# Stepwise editing of a minibinder against a dihydrolipoamide acyltransferase

The target is a dihydrolipoamide acyltransferase from Selenomonadaceae, or possibly one domain of it. The site spans several β-strands and a neighboring helical surface.

Target sequence: MDFQEIKVGMKAVASETVTEANTAVTMGSGSLPVYATPAMICLMEKAAAGLLEPLLPDGWTTVGIAMDVQHKAPSPEGAAVRAEAEVTAVEGRKVTFSVRAWDACGEIGCGRHERFAVREDSFMEKASSRH

Starting minibinder, 72 residues: GKKRNGFILVYSDDGELLYRFEIDDKGVKLIEAPKEKRKLTEKDKEKLRAMTEELGVSFEEVVEEIEKANSQ

In silico complex, binder last:
Amino acid sequence: MDFQEIKVGMKAVASETVTEANTAVTMGSGSLPVYATPAMICLMEKAAAGLLEPLLPDGWTTVGIAMDVQHKAPSPEGAAVRAEAEVTAVEGRKVTFSVRAWDACGEIGCGRHERFAVREDSFMEKASSRH
Amino acid sequence: GKKRNGFILVYSDDGELLYRFEIDDKGVKLIEAPKEKRKLTEKDKEKLRAMTEELGVSFEEVVEEIEKANSQ
């Protein structure tokens, strides 16, 4: 399968605000009221998945299969944060991204993310059949 | 010709995708908007400004496209 619409160098940016709901203490990933690492990872994944969605044929989507990132700086409640995903490789059904995130003070995270293109119906059938 | 350079993705606080913009050599084009009309808040604009600066596109053009979609 060859997804001709997906090109190396394509980028997408997504943003959110640090709220009580996405702090580490609330999400259970830490004890401090700062932007949670899993929330930053989710925003990075939203940028990557959202980039690919309009480029896929009907009935197709992508699933995340790898995430390797560093969370380098804390952001307090109220901070605006954003994440960028950039396509760095396309290998059949696998798409690789460079991911980065920022707040008003600068870069807060970076890393690598991989997504795999799947047929929605086949993937859900396979997932259900494991249980 | 045109080539696709990227996208701006605007999400609500609840995680719903509200707007999708496609960016190419000629500028920005609104691709997806919510069925329910929604006013941009000042927080929305602040986030849009950061994203448009990151991608080197016009904040004003993006806001105009959203406001046009909301006036339909």

All structures and binding outcomes here are computed predictions, not measurements.

At the start, the binder's first strand pairs with the backbone of target K11 and V13, while its first helix lies across the target's strands. Edits are always to the binder. Each step is compared with the reference, the best design so far, and only improvements are carried forward.

## Step 1: K43T

With K43T, the binder is predicted to be on par with the reference. Lysine and threonine alike only graze target T17 from the first helix, so little seems to be at stake.

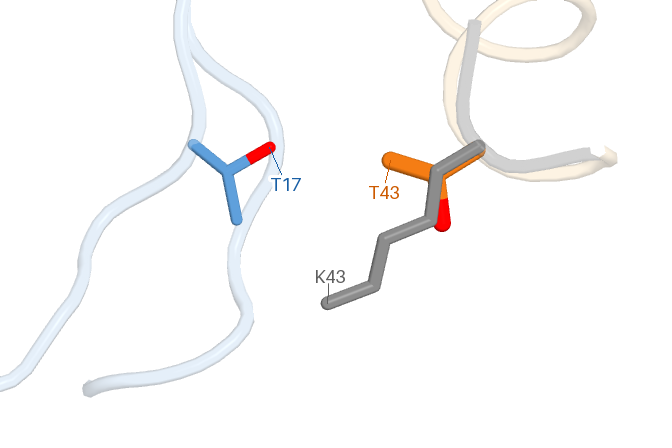
K43T beside target T17, with the old side chain gray, the new one orange and target residues blue. Throughout, dashed lines are the polar contacts of just the one model drawn; some don't hold up in repeat predictions, and the text doesn't count them.

## Step 2: I8L

The computed effect of I8L is neutral for binding. Either isomer at this first-strand position makes only marginal contact with target V13.

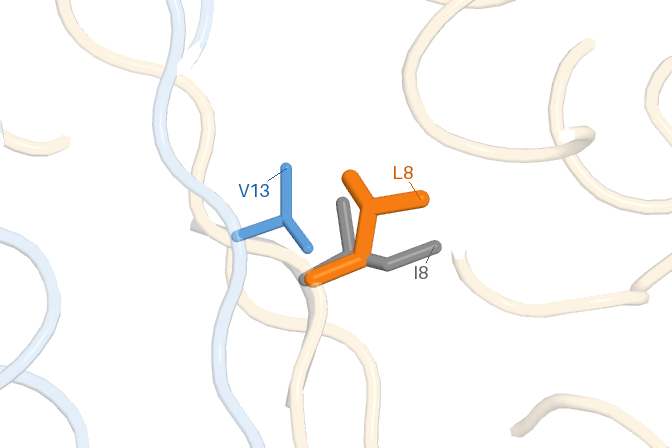
I8L beside target V13.

## Step 3: M51L+E54F

M51L+E54F yields a binder expected to grip the target less firmly. In the reference helix, M51 rests on target V13, A14 and S15, while E54 forms a salt bridge with target R82 and lies against W102. The variant cannot be placed reliably, and neither edit can be blamed alone.

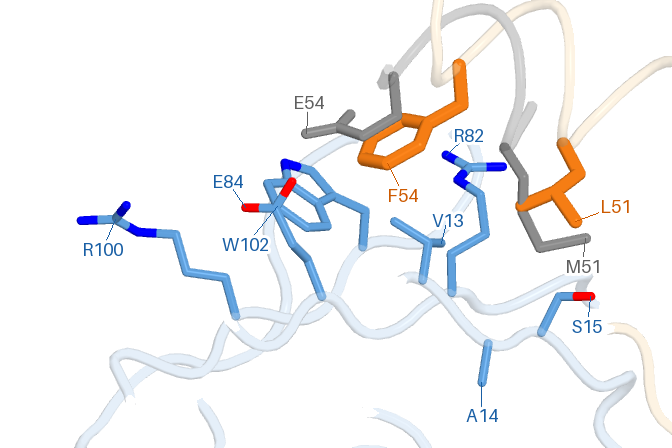
M51L+E54F with target V13, A14, S15, R82, E84 and W102.

## Step 4: F7Y

With F7Y in place, modelled binding is about the same. Tyrosine keeps the strand's backbone hydrogen bonds to target K11 and V13 and still covers L51 and P54, trading target L55 for A12. Binder L9 loses target A47, at no evident net cost.

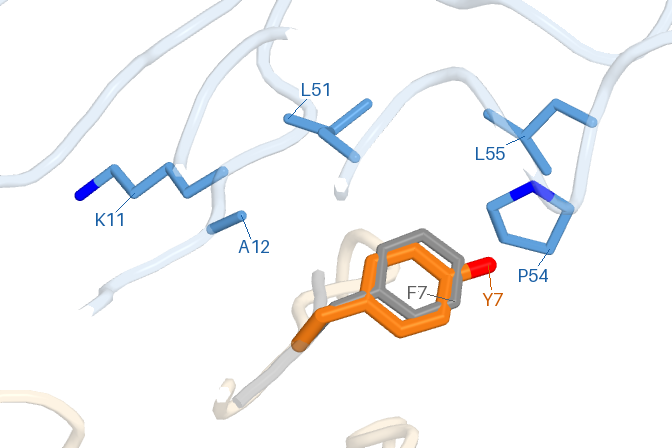
F7Y among target K11, A12, L51, P54 and L55.

## Step 5: E54H

E54H is predicted to make a far better binder, and it enters the reference. Glutamate paired with target R82 but also sat near the like charge of target E84. Histidine gives up the salt bridge, hydrogen-bonds to E84 and nestles against it, and keeps the contact with target W102. Replacing repulsion with a hydrogen bond probably explains the gain.

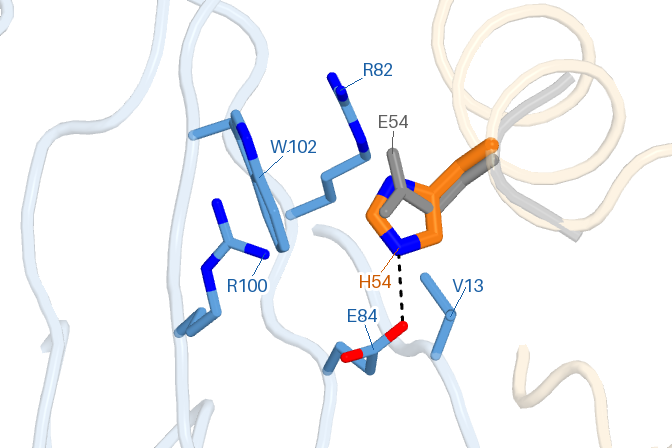
E54H with target V13, R82, E84 and W102.

## Step 6: L9F+K47F

The computed effect of L9F+K47F is strongly unfavorable. On the strand, F9 keeps leucine's neighbors, and both it and binder Y11 gain backbone hydrogen bonds to target S15. On the helix, F47 reaches target A80 but loses E16 and lysine's hydrogen bond to T17. Binder R20 also leaves target G50 and P54, and binder M51 leaves target A14. This step alone cannot apportion the damage.

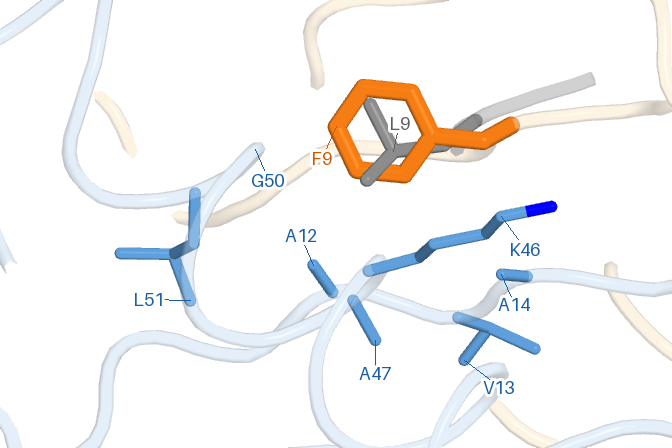
L9F among target A12, A14, A47 and G50.

## Step 7: L9F

L9F alone yields a binder expected to hold the target less firmly. The ring still meets target A12, A14, A47 and G50, and the backbone bond to S15 appears again. However, binder R20 loses its hydrogen bond to the backbone of target G50 and its contact with P54, perhaps displaced by the added bulk. The larger loss in step 6 suggests that K47F did further harm there.

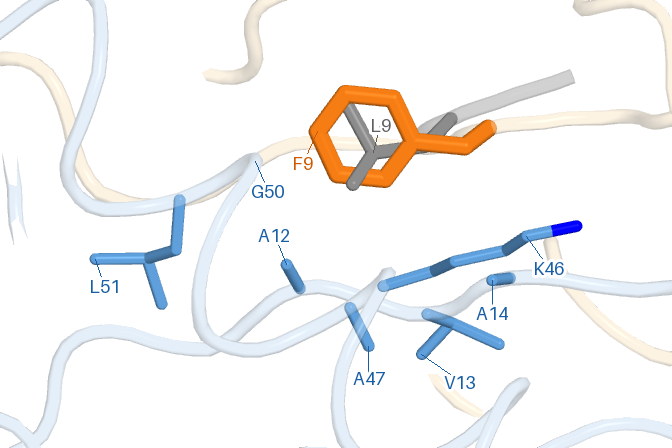
L9F with target A12, V13, A14, A47 and G50.

## Step 8: K47L

With K47L in place, modelled binding is essentially unchanged, so the reference stands. Leucine keeps target S15 and E16 and reaches A80, as does binder E46. The new packing may simply offset the lost hydrogen bond to target T17.

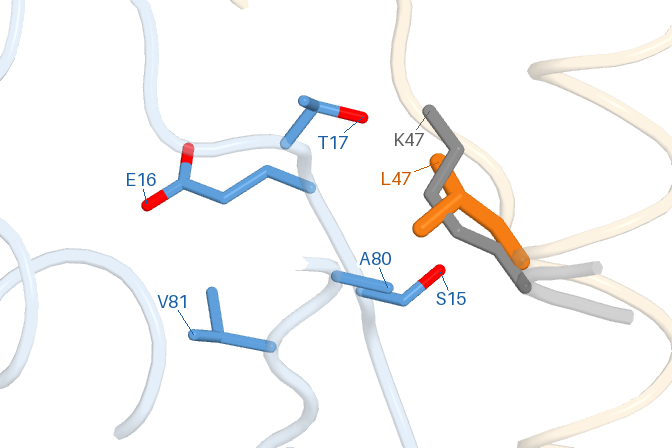
K47L with target S15, E16, T17 and A80.

## Step 9: A50G

The A50G binder is predicted to roughly match the reference. Removing the methyl group from this helix position nearly ends its contact with target R82, which evidently contributes little.

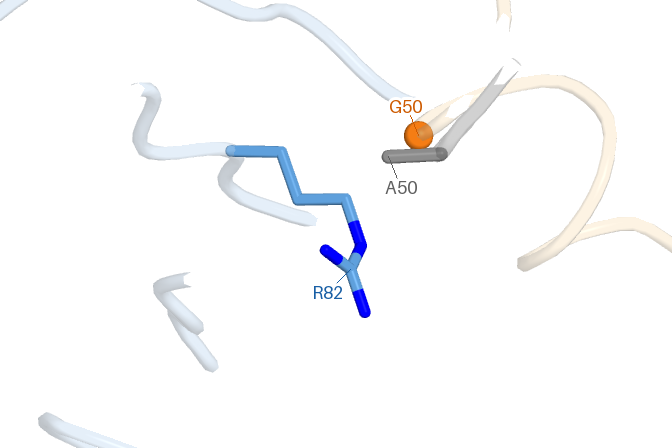
A50G beside target R82.

## Step 10: H54Y

H54Y is computed to be highly unfavorable for binding. Histidine engaged target E84 and W102, whereas the tyrosine variant has no dependable bound structure. Tyrosine can also donate a hydrogen bond, so its length or geometry may be the problem.

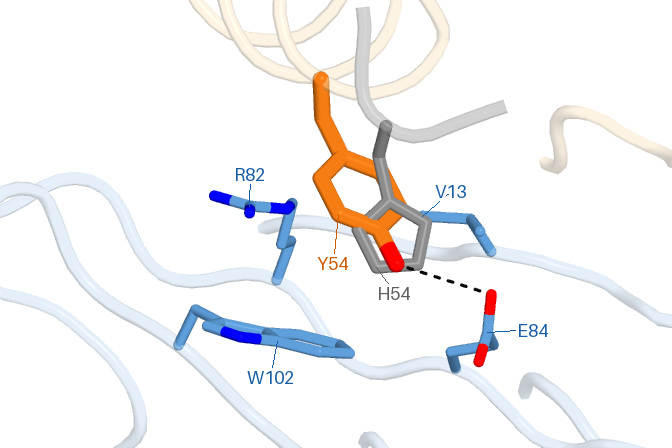
H54Y with target V13, R82, E84 and W102.

## Step 11: G6Y

G6Y yields a binder with a much weaker predicted grip. Tyrosine leans on target K11, which this strand glycine hardly reached. Binder H54 gains target V13, while binder F7 loses target L51. The ring may disturb how the strand sits, but the contacts do not explain so large a loss.

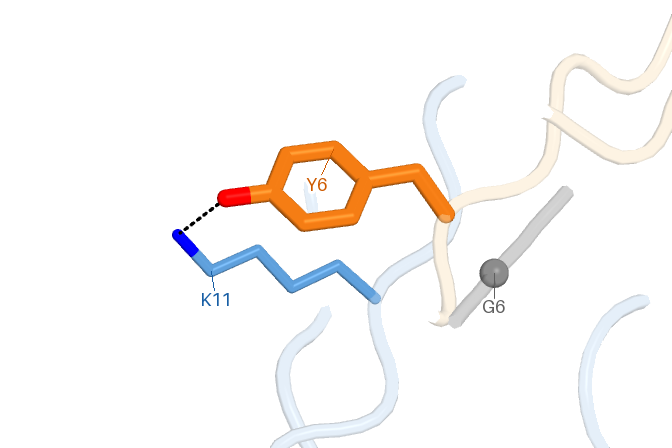
G6Y beside target K11.

## Step 12: H54F

With H54F in place, the design is expected to bind far worse. No trustworthy complex emerges, and phenylalanine cannot reproduce histidine's hydrogen bond to target E84. Together with H54Y, this suggests that an aromatic ring here must be both compact and polar.

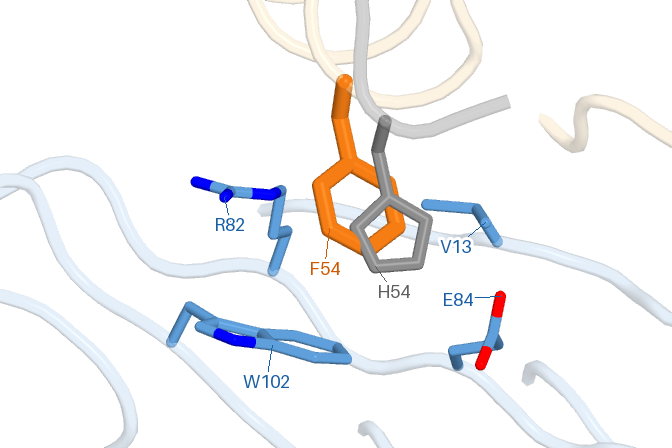
H54F with target V13, R82, E84 and W102.

## Step 13: N5D+F7I

N5D+F7I is predicted to make a much poorer binder. Strand position 5 loses its backbone hydrogen bond to target K11. I7 stays paired, keeps target L51 and gains A12, but no longer reaches P54 or L55, and binder L9 loses target A47. Frayed pairing, reduced hydrophobic cover or both could be responsible.

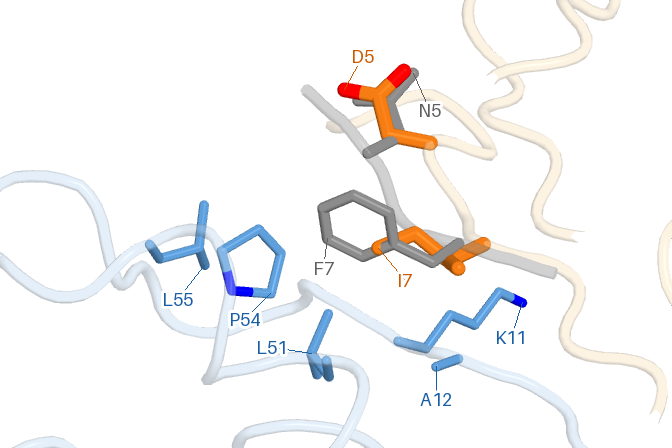
N5D+F7I with target K11, A12, L51, P54 and L55.

## Step 14: Y11Q+L55W

The modelled effect of Y11Q+L55W is severely unfavorable. Strand residue Y11 lay against target A14 and K46, and helix residue L55 against target K11 and V13. The variant's placement is uncertain, so losing one ring and crowding in another remain only possible causes.

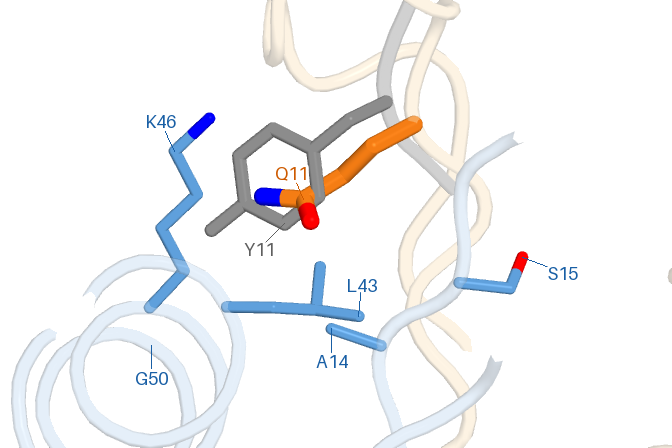
Y11Q with target A14, S15, L43, K46 and G50.

## Step 15: R4T+L9F

R4T+L9F yields a binder expected to grip less firmly. Loop residue R4 had a salt bridge to target E5 and contact with target L55, whereas threonine merely brushes target M10. Binder F9 and Y11 gain backbone bonds to target S15, and binder D13 meets target T19, but binder R20 again releases target G50 and P54. The result resembles L9F alone, leaving the effect of R4T unclear.

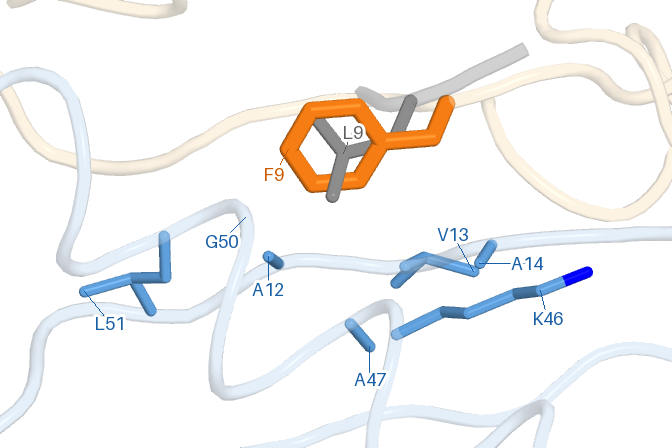
L9F with target A12, A14, K46, A47 and G50.

## Step 16: N5R+G6E

With N5R+G6E in place, the design is predicted to bind better, and both edits join the reference. Position 5 exchanges its backbone bond to target K11 for packing against target M10. E6 settles against target K11, which glycine scarcely touched. Opposite charges might make glutamate a better neighbor for that lysine than tyrosine was, but no salt bridge is modelled, and neither edit is tested alone.

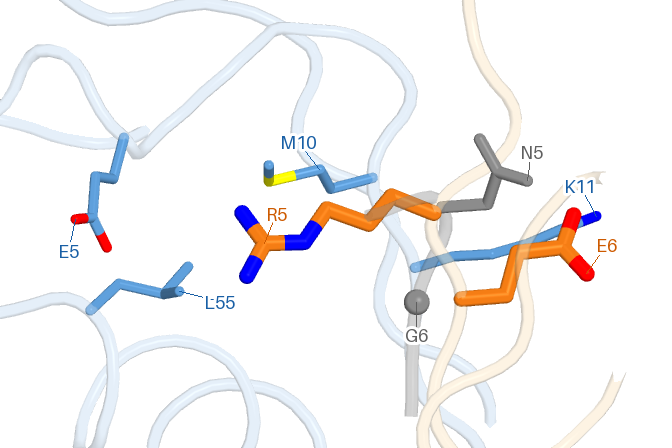
N5R+G6E with target E5, M10, K11 and L55.

## Step 17: M51Q

M51Q is predicted to make a poorer binder than the reference. Glutamine stays on target V13 and S15, adding hydrogen bonds to S15 and the V13 backbone, but loses target A14. Those bonds probably fail to repay the cost of removing water from an amide where nonpolar methionine sat.

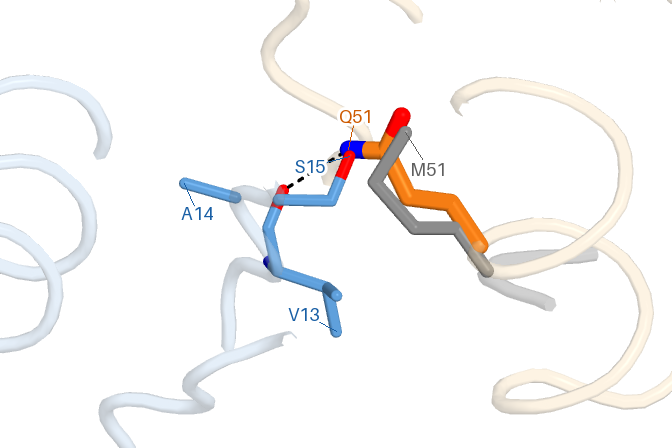
M51Q with target V13, A14 and S15.

## Step 18: K47L

The computed effect of K47L on the present reference is favorable, and the edit is kept. Leucine again retains target S15 and E16 and adds A80. Unlike in step 8, the lysine it replaces has no hydrogen bond to target T17, so the extra packing may now come without a sacrifice.

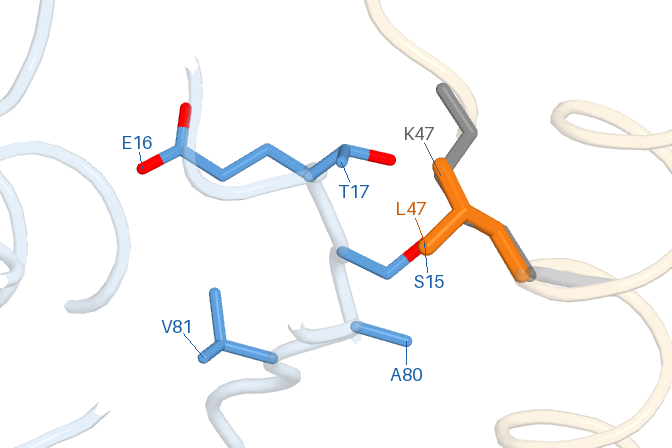
K47L with target S15, E16, T17, A80 and V81.

## Step 19: L9I

L9I yields a binder with a looser predicted grip. Isoleucine keeps the backbone bond to target V13 and the contacts with A12 and G50, but loses target A47. Branching nearer the backbone seems to fill this space less well.

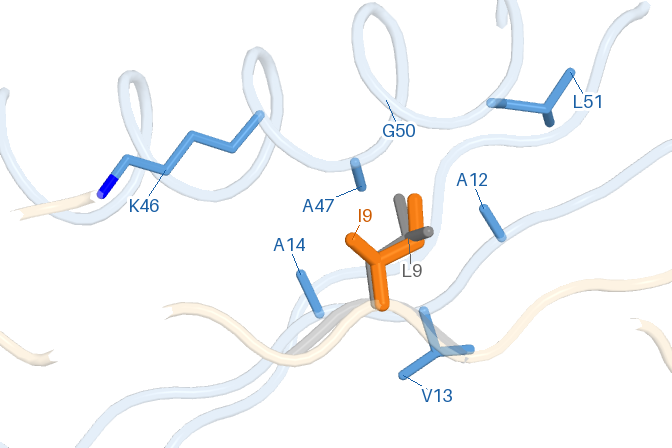
L9I among target A12, V13, A47 and G50.

## The final design

The best design carries N5R+G6E+K47L+E54H. It is predicted to bind far better than the starting design, and its interface is modelled with confidence.

Final sequence: GKKRREFILVYSDDGELLYRFEIDDKGVKLIEAPKEKRKLTEKDKELLRAMTEHLGVSFEEVVEEIEKANSQ

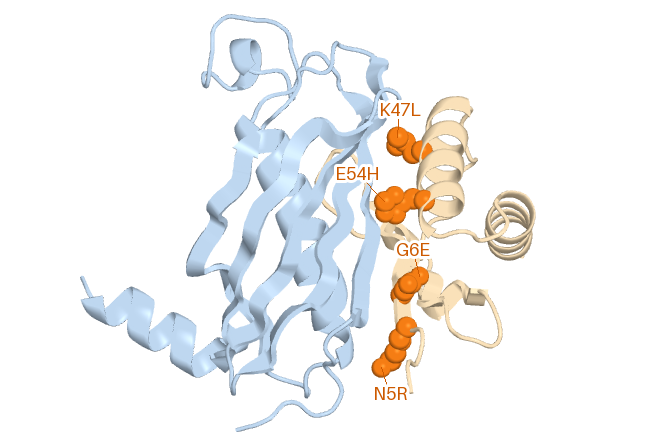
The final complex, with the target pale blue, the binder pale orange and side chains that differ from the start as orange spheres.

## What the target wants from a binder

The predictions favor a binder strand paired with target K11 and V13 through positions 7 and 9. Position 7 accepts phenylalanine or tyrosine over target L51. Position 9 prefers leucine, which reaches target A47 while leaving binder R20 on target G50 and P54. Binder Y11 covers target A14 and K46, and arginine and glutamate at positions 5 and 6 are favored as a pair beside target M10 and K11.

On the helix, the clearest preference is histidine at 54, which in the final model hydrogen-bonds to target R82 and E84 and rests against V13 and W102. Methionine at 51 and leucine at 47 and 55 supply nonpolar packing, although the benefit at 47 appears only alongside N5R+G6E. Positions 8, 43 and 50 tolerate the edits tried.

The predictions disfavor glutamate, phenylalanine or tyrosine at 54, glutamine at 51, phenylalanine or isoleucine at 9, and tyrosine at 6, as well as the pairs N5D+F7I and Y11Q+L55W.